# Fitting a nanobody to the sheet and helical edge of RsfS

A tryptophan sits on a β-strand of the ribosomal silencing factor RsfS from Bacteroidota, offering a broad aromatic face to a binder. Around it lie more of the sheet, a leucine-bearing helical stretch and several acidic loop residues. Here a series of nanobody variants is ranked against this site. The structures and binding outcomes are all predictions, with no affinity measurements behind them.

Target sequence: MNQRLDVIVDAMQDIKAKNIVKIDLRKLTDRPTDFFVVCEGESVTQVASIADNIQMRLKRELSEHPKSVNGGLVAKWVCLDYFDTIIHVFYPETRAFYELEDLWSDGEFTTYEDV

Starting nanobody: QVQLQESGGGLVQPGGSLRLSCAASGFTVSDYYMYWVRQAPEKGLEWVSTIPGLIDYTMYKDSVKGRFTVSRDNAKNTLYLQMNSLKPEDAAQYYCAKTRGGGGGGGGSSLERGYRGQGTQVTVSS

Predicted starting complex, target first:
């Protein structure tokens, strides 16, 4: 059980993120990380709020800080790098979300309910 | 029509450097996750590096981190792979690729389903 992944998904759900997907890459020998966690916010403000809540929850509950935070309101996309887990929060029309899932479609996908 | 043309391969000694280029047409490279893959004669396609379109977050396979750098020139619609400190295990046919999009019903691995060019050969001889 990966406690970090549970906190990330719950933090996404707190802010009503849509289309939450975890991609488990651990069975792939040539992988950029162990996990991707991907979701959407329906506005650029919501994208920022989701990303902020993930960071706050991981800091408060697990004392974890990201290696990097990339993107923002202009890109309509935030990428949070937590070393073995990379988190992507997209605005829905952002083409990178669609392309990311296709590129790593050999991973093991888990879909979470919208709340 | 999507087209990708890789170039810049060649023969190099261990420890040497090469810069691969990938000229793209039919689409704008900055709109997509672009990636580099390679294939040695007795192996399948191996992911090397990814460069996303809208943010500056590059990813590399562990064995090439610190030695390879992916970049793009949007004005020329071209990707680059700078390869330093080359090792014999880096010898392969190198391809740049564009993700297809859509999860499709196509067979094979996700690395094989992207659009890619004919590749450029990198040979490292001791």
């Amino acid at each position: 059980m990966n406690q970090r992944l549970d906190v990330i998904v719950d933090a996404m759900q707190d802010i009503k993120a849509k289309n939450i997907v975890k991609i488990d890459l651990r069975k792939l020998t040539d992988r950029p990380t162990d996990f991707f966690v991907v979701c959407e916010g329906e506005s650029v403000t919501q994208v920022a709020s989701i990303a902020d809540n993930i960071q706050m929850r991981l800091k408060r509950e697990l004392s974890e800080h990201p290696k990097s935070v990339n993107g923002g309101l202009v890109a309509k996309w935030v990428c949070l790098d937590y070393f073995d887990t990379i988190i992507h929060v997209f605005y829905p029309e952002t083409r990178a979300f669609y392309e990311l899932e296709d590129l790593w479609s050999d991973g093991e996908f888990t879909t979470y309910e919208d709340v | 029509q999507v087209q990708l043309q890789e170039s810049g391969g060649g023969l190099v000694q261990p420890g040497g450097s090469l810069r691969l280029s990938c000229a793209a047409s039919g689409f704008t490279v900055s709109d997509y996750y672009m990636y580099w893959v390679r294939q040695a004669p007795e192996k399948g396609l191996e992911w090397v590096s990814t460069i996303p379109g809208l943010i500056d977050y590059t990813m590399y396979k562990d064995s090439v981190k610190g030695r390879f750098t992916v970049s793009r020139d949007n004005a020329k619609n071209t990707l680059y792979l700078q390869m330093n400190s080359l090792k014999p295990e880096d010898a392969a046919q190198y391809y740049c690729a564009k993700t297809r999009g859509g999860g499709g019903g196509g067979g094979g691995s996700s690395l094989e389903r992207g659009y890619r060019g004919q590749g450029t050969q990198v040979t490292v001889s001791s």

Numbering runs sequentially along each chain and follows no antibody scheme. At the start, the binder's CDR2 covers that tryptophan, target W77, and the nearby sheet. CDR1 and CDR3 meet the stretch from target R95 to D106, while framework W47 rests against target D30, R31, P32 and W104. Each trial makes one edit to the best design so far and is compared with it.

## CDR1 and CDR3 along the helical edge

Trial 1 makes S109R in CDR3, and the variant ranks lower than the start. The serine only grazes target D106. An arginine looks like a natural partner for that aspartate, but the model finds no reliable pose, so there are no new contacts to explain the result. The serine stays.

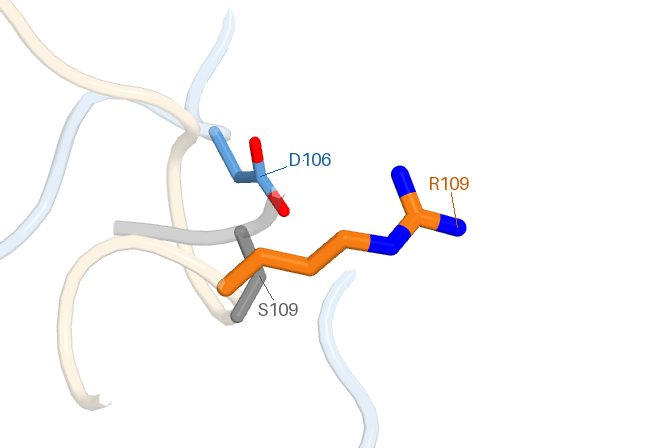
S109R beside target D106, with the old side chain in gray, the new one in orange and the target in blue. The close-ups each come from a single predicted structure, whose polar contacts are dashed; some don't hold up in repeat predictions, and the text doesn't count them.

Trial 2, Y33V in CDR1, also ranks lower. The tyrosine lies against target W77, A96 and L100, and the valine variant cannot be placed with confidence. Valine is hydrophobic but short, so it may simply fail to reach this patch. The edit is dropped.

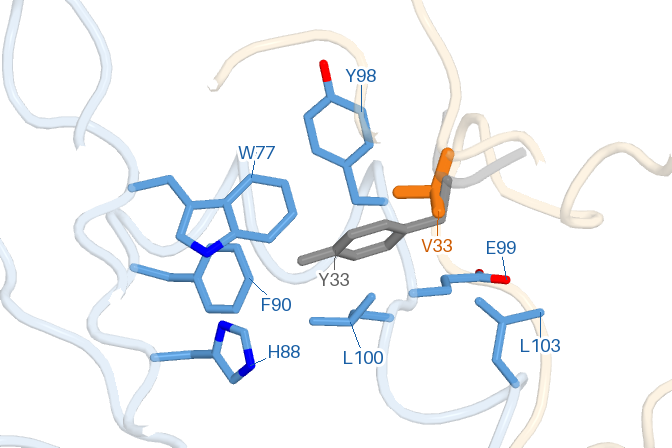
Y33V among target residues including W77, Y98, L100 and L103.

With L111R in CDR3, trial 3 ranks about level with the start. The leucine just brushes target L103, whereas the arginine packs against L103 and W104, hydrogen-bonds to the L103 backbone and forms a salt bridge with D106. Elsewhere binder Y33 gains target Y98, but binder Y32 loses target R95 and E99, and binder L54 loses target W77. Gains and losses plausibly cancel, and the edit is not kept.

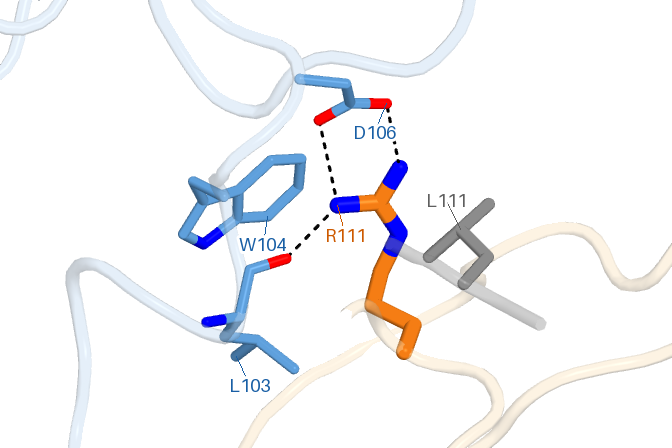
L111R with target L103, W104 and D106.

Trial 4 tries Y33L in CDR1, which ranks higher and becomes the best design so far. Where the tyrosine meets target W77, A96 and L100, the leucine meets Y98 and L100, and the pose shifts. Binder Y32 moves from target R95 and E99 to F97, binder L54 gains packing and a backbone hydrogen bond with target Y98, and binder T99 gives up its hydrogen bond to target E99. Leucine may offer the reach that valine lacks while being compact enough to let the nanobody reseat.

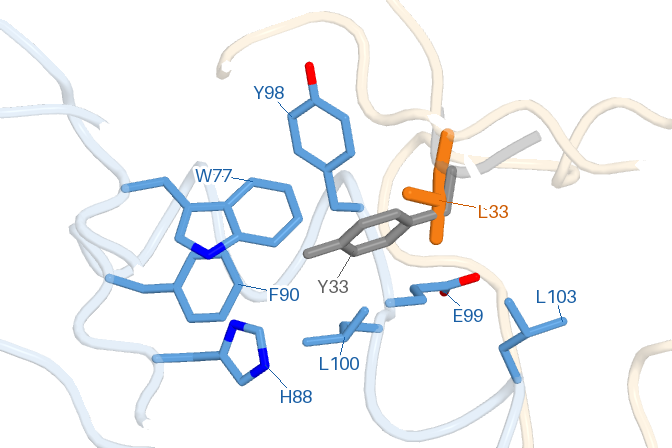
Y33L with nearby target residues, including W77, Y98, L100 and L103.

## CDR2 and its flank

Trial 5 puts G53Y into CDR2, and by the model the design is far less likely to bind. The glycine makes only glancing contact with target Y98, and the tyrosine variant has no dependable pose. There may be no room for a ring here, or the loop may need backbone angles that glycine adopts more easily. Glycine remains.

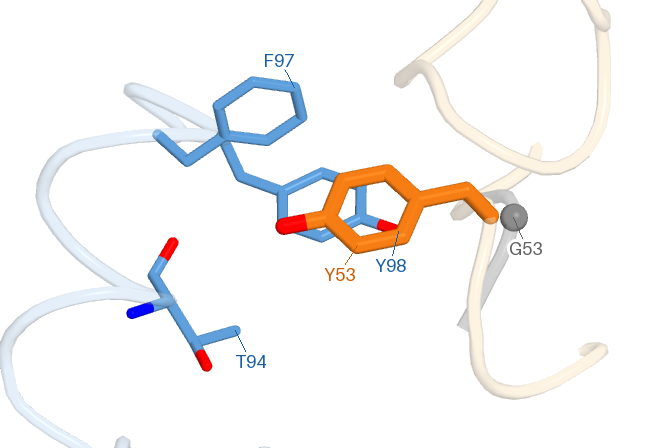
G53Y laid onto the earlier design's pose, with target T94, F97 and Y98.

M59V, at the end of CDR2, ranks far lower in trial 6 and is discarded. The methionine lies among target P32, F36 and W104, a hydrophobic cluster suited to a long, flexible side chain. With valine the model cannot settle on a placement, possibly because a short, branched residue leaves that space unfilled.

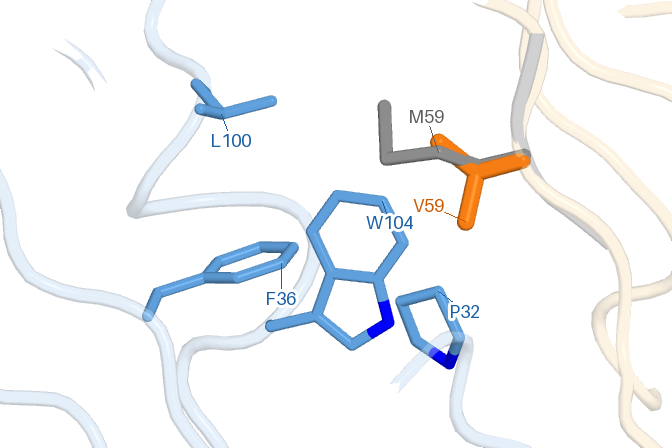
M59V laid onto the earlier design's pose, with target P32, F36, L100 and W104.

Trial 7 tests M59Y at the same position, and it ranks lower. Again no trustworthy pose shows what replaces methionine's contacts with target P32, F36 and W104. The drop is smaller than with valine, which suggests that length helps but a rigid ring cannot follow the surface as methionine does. M59 is retained.

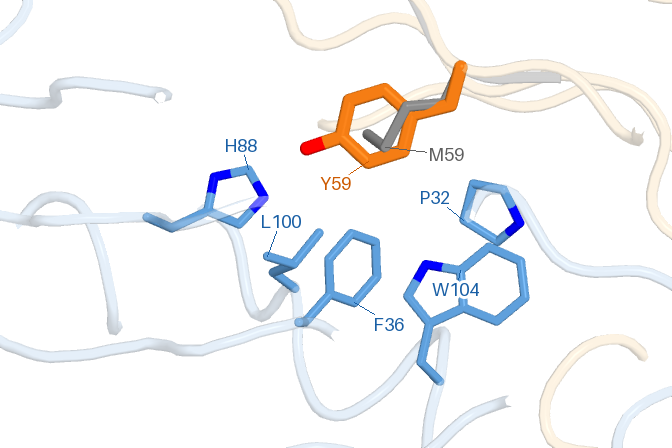
M59Y with target P32, F36, H88, L100 and W104.

## CDR3 and the acidic loops

Trial 8 makes S109R in CDR3, this time on the design carrying L33, and it ranks higher. In place of serine's faint contact with target D106, the arginine forms a salt bridge with target D30, hydrogen-bonds to the L103 backbone and lies against W104 and D106.

The framework adjusts too. Binder W47 gains a backbone hydrogen bond to target D30, and binder D62 pairs backbones with target R31. Target D30 loses its salt bridge with binder K61, but is also relieved of the nearby negative charge of binder E46. Only Y33L separates this variant from that of trial 1, so the shifted pose probably lets the arginine reach its partners. R109 is carried forward.

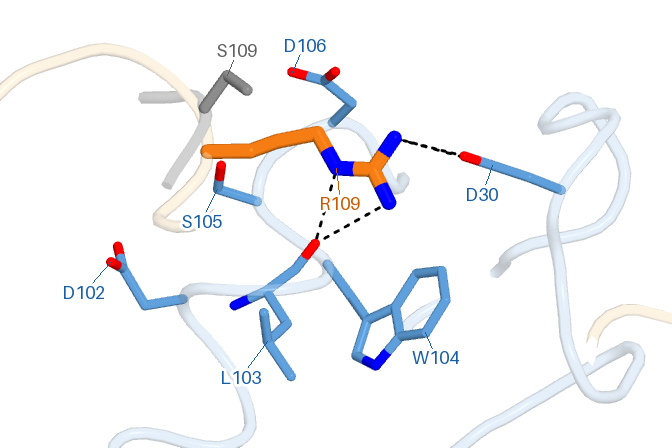
S109R with target D30 and the stretch from D102 to D106.

In trial 9, L111W in CDR3 leaves the ranking essentially unchanged. Leucine by now packs against target L103, and tryptophan does the same. The larger ring finds no additional partner, and the design keeps its leucine.

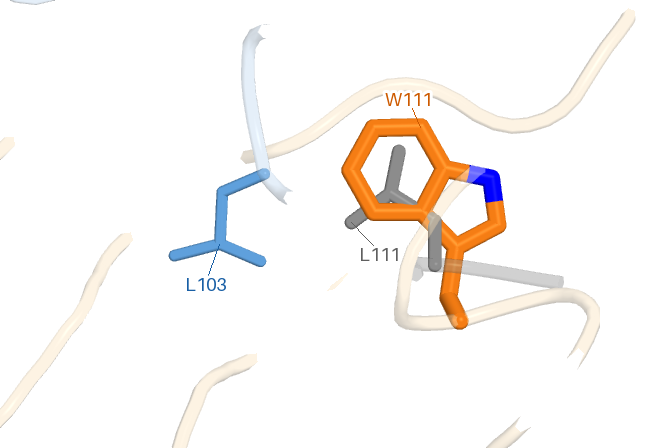
L111W beside target L103.

Trial 10, R109Y, gives a design that the model considers less likely to bind. The tyrosine only skims target L103, S105 and D106, without arginine's salt bridge to D30 or hydrogen bond to L103. Binder M59 picks up packing with target W104, while binder G102 loses a backbone hydrogen bond with target F97. Bulk alone seems a poor substitute for a flexible, positive side chain between acidic loops, so R109 stays.

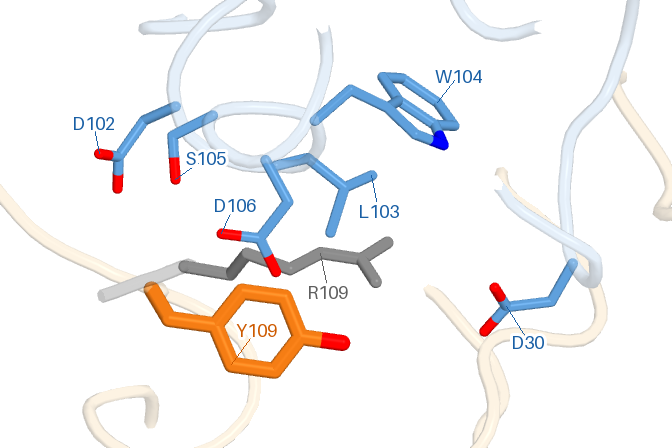
R109Y with target D30, D102, L103, W104, S105 and D106.

G103H, in the glycine run of CDR3, ranks about the same in trial 11. Both residues hydrogen-bond to target E99 through their own backbone. That bond needs no side chain, which probably explains the indifference. The edit is not adopted.

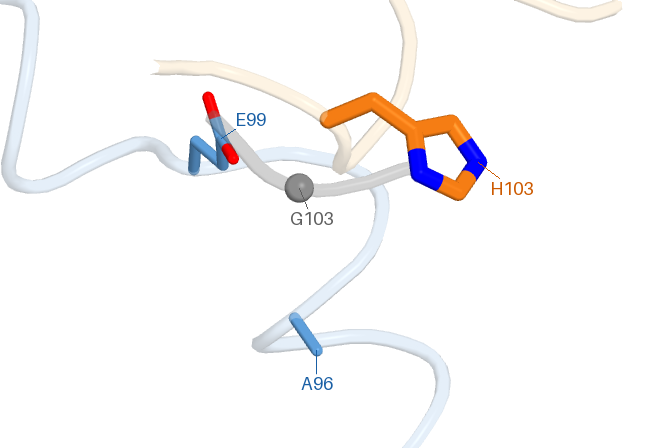
G103H with target A96 and E99.

## CDR2 over the target's W77

Trial 12 brings P52L into CDR2, and the variant ranks higher. Proline touches target W77 alone, while leucine reaches both W77 and L100. Binder L54 gains target A75 but loses its backbone hydrogen bond to target Y98, and binder I55 gains packing and a backbone hydrogen bond with target N70. A longer hydrophobic side chain and a freer backbone may both help the loop settle on the sheet. This is now the best design so far.

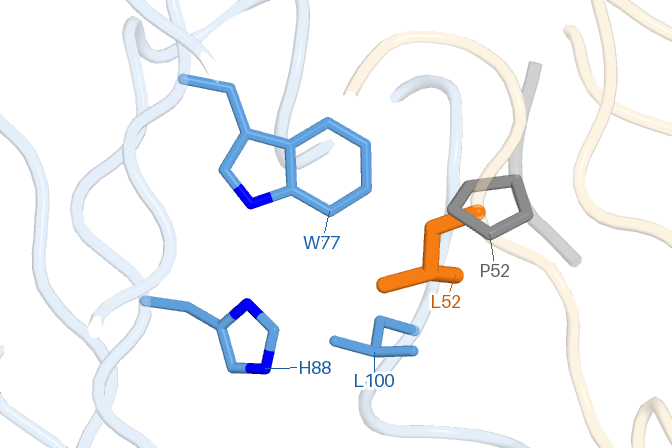
P52L with target W77, H88 and L100.

In trial 13, I55P in the same loop ranks far lower. Isoleucine covers target N70, G71, W77 and C79, and its backbone hydrogen-bonds to N70. Proline keeps only G71 and W77, and neighbouring binder L54 comes away from target A75, W77 and Y98. Proline has no amide hydrogen to donate and restricts the backbone, so it likely both breaks the bond and bends the loop. I55 is kept.

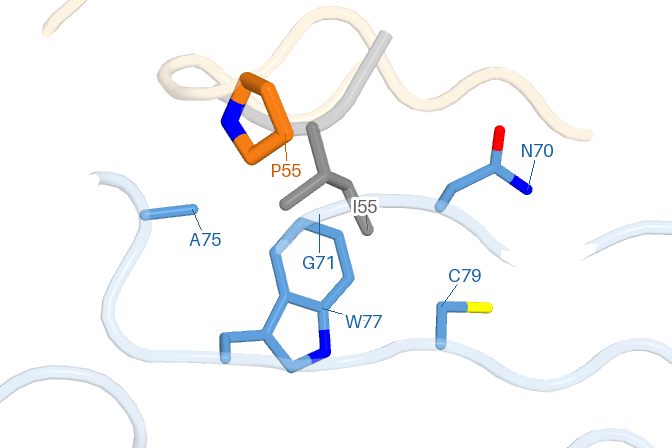
I55P with target N70, G71, A75, W77 and C79.

## CDR3 around the target's L103

Trial 14 makes R109P, which ranks lower and is set aside. In the current model the arginine lies against target D106 and forms a salt bridge with it, whereas proline has only marginal contact with target E99, D102 and L103. Binder R113 also loses its salt bridge to target D102, binder W47 loses target R31, and binder D62 ends up near the like-charged target D30. As with tyrosine, the missing positive charge is a likely cause, perhaps compounded by a stiffer loop.

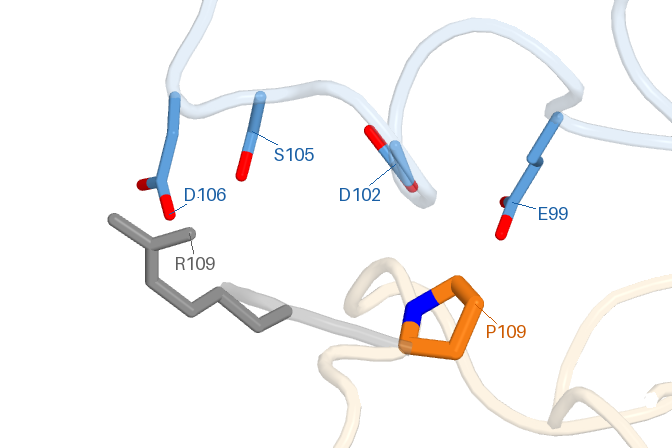
R109P with target E99, D102, S105 and D106.

With L111I in trial 15, the design is more likely to bind, by the model, and the edit is carried forward. Both isomers rest on target L103, so their own contacts do not explain the gain. Next door, binder S110 gains packing with target L103 and both backbone and side-chain hydrogen bonds to target D106. Binder R109 loses its packing against that aspartate, and binder K65 loses a hydrogen bond to the backbone of target P32. Isoleucine branches closer to the backbone than leucine, arginine or tryptophan, which may position S110 more favorably.

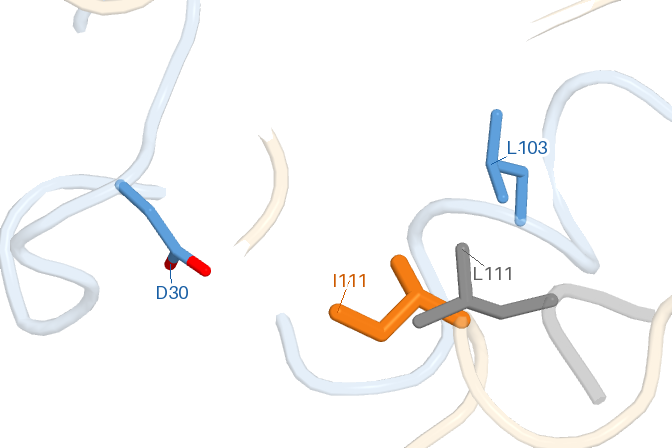
L111I with target D30 and L103.

## CDR2 beside the target's N70

Trial 16 applies I55P to the design carrying I111, and it ranks far lower. Isoleucine still has its backbone hydrogen bond to target N70 and its packing against N70, G71, W77 and C79, while the proline variant now lacks a credible pose. The change in CDR3 apparently cannot compensate for disturbing CDR2, and I55 remains.

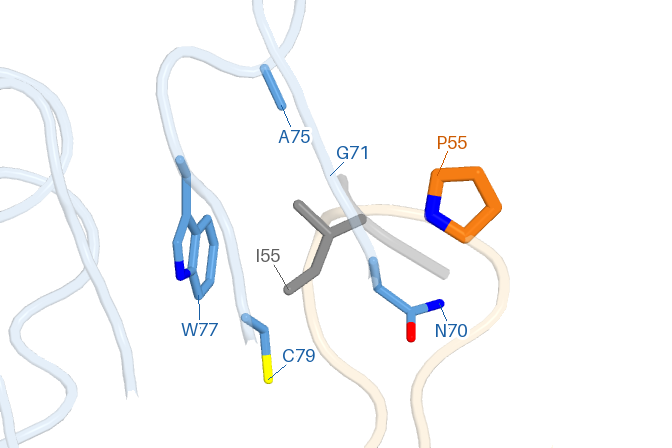
I55P laid onto the earlier design's pose, with target N70, G71, A75, W77 and C79.

Y57A in CDR2 ranks lower in trial 17. The tyrosine spreads over target N70, C79, D81 and I86 and hydrogen-bonds to D81, but alanine reaches only N70. Binder I55 and D56 also lose their backbone hydrogen bonds to target N70, suggesting that the ring both covers the sheet and steadies its neighbours. The tyrosine stays.

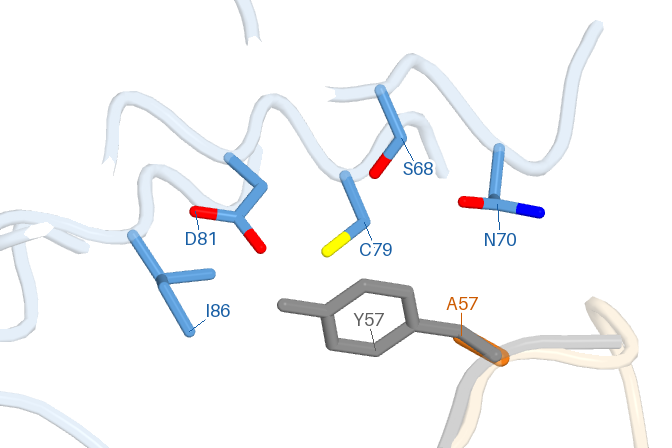
Y57A with target S68, N70, C79, D81 and I86.

## The whole interface

The best design overall comes from trial 15 and carries Y33L, P52L, S109R and L111I. It ranks far higher than the start, and its interface is predicted with confidence.

Final nanobody: QVQLQESGGGLVQPGGSLRLSCAASGFTVSDYLMYWVRQAPEKGLEWVSTILGLIDYTMYKDSVKGRFTVSRDNAKNTLYLQMNSLKPEDAAQYYCAKTRGGGGGGGGRSIERGYRGQGTQVTVSS

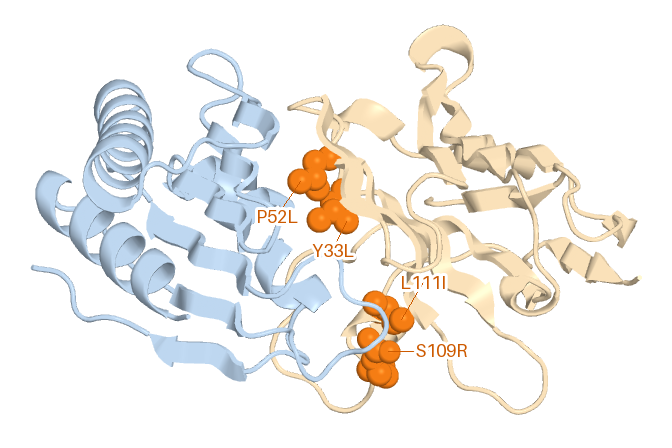
The final complex, with the target in pale blue, the binder in pale orange and the side chains that differ from the start as orange spheres.

Over the target's sheet, the predictions favor a largely hydrophobic CDR2. Binder L52, L54 and I55 gather on target W77, the backbones of binder I55 and D56 hydrogen-bond to target N70, and binder Y57 supplies a ring and a hydrogen bond at target D81. Flexible methionine at binder position 59 suits target P32, F36 and I86, with framework W47 covering the loop at target D30 to P32.

Along the helical edge, they favor medium-sized aliphatic side chains: leucine at binder position 33 against target L100 and L103, and isoleucine at 111 against target L103. The acidic rim is best met by positive and polar groups, with binder R109 bridging target D30 and D106, binder R113 pairing with target D102, and binder S110 hydrogen-bonding to target L103 and D106. The arginine at 109 is predicted to help only once L33 is in place.

On the binder, the predictions argue against proline at 55 or 109, tyrosine at 53, 59 or 109, and shortening to valine at 33 or 59 or to alanine at 57. Larger side chains at 103 and 111 bring no predicted gain, so the favored choice is a residue sized to its patch that leaves the neighbouring contacts well placed.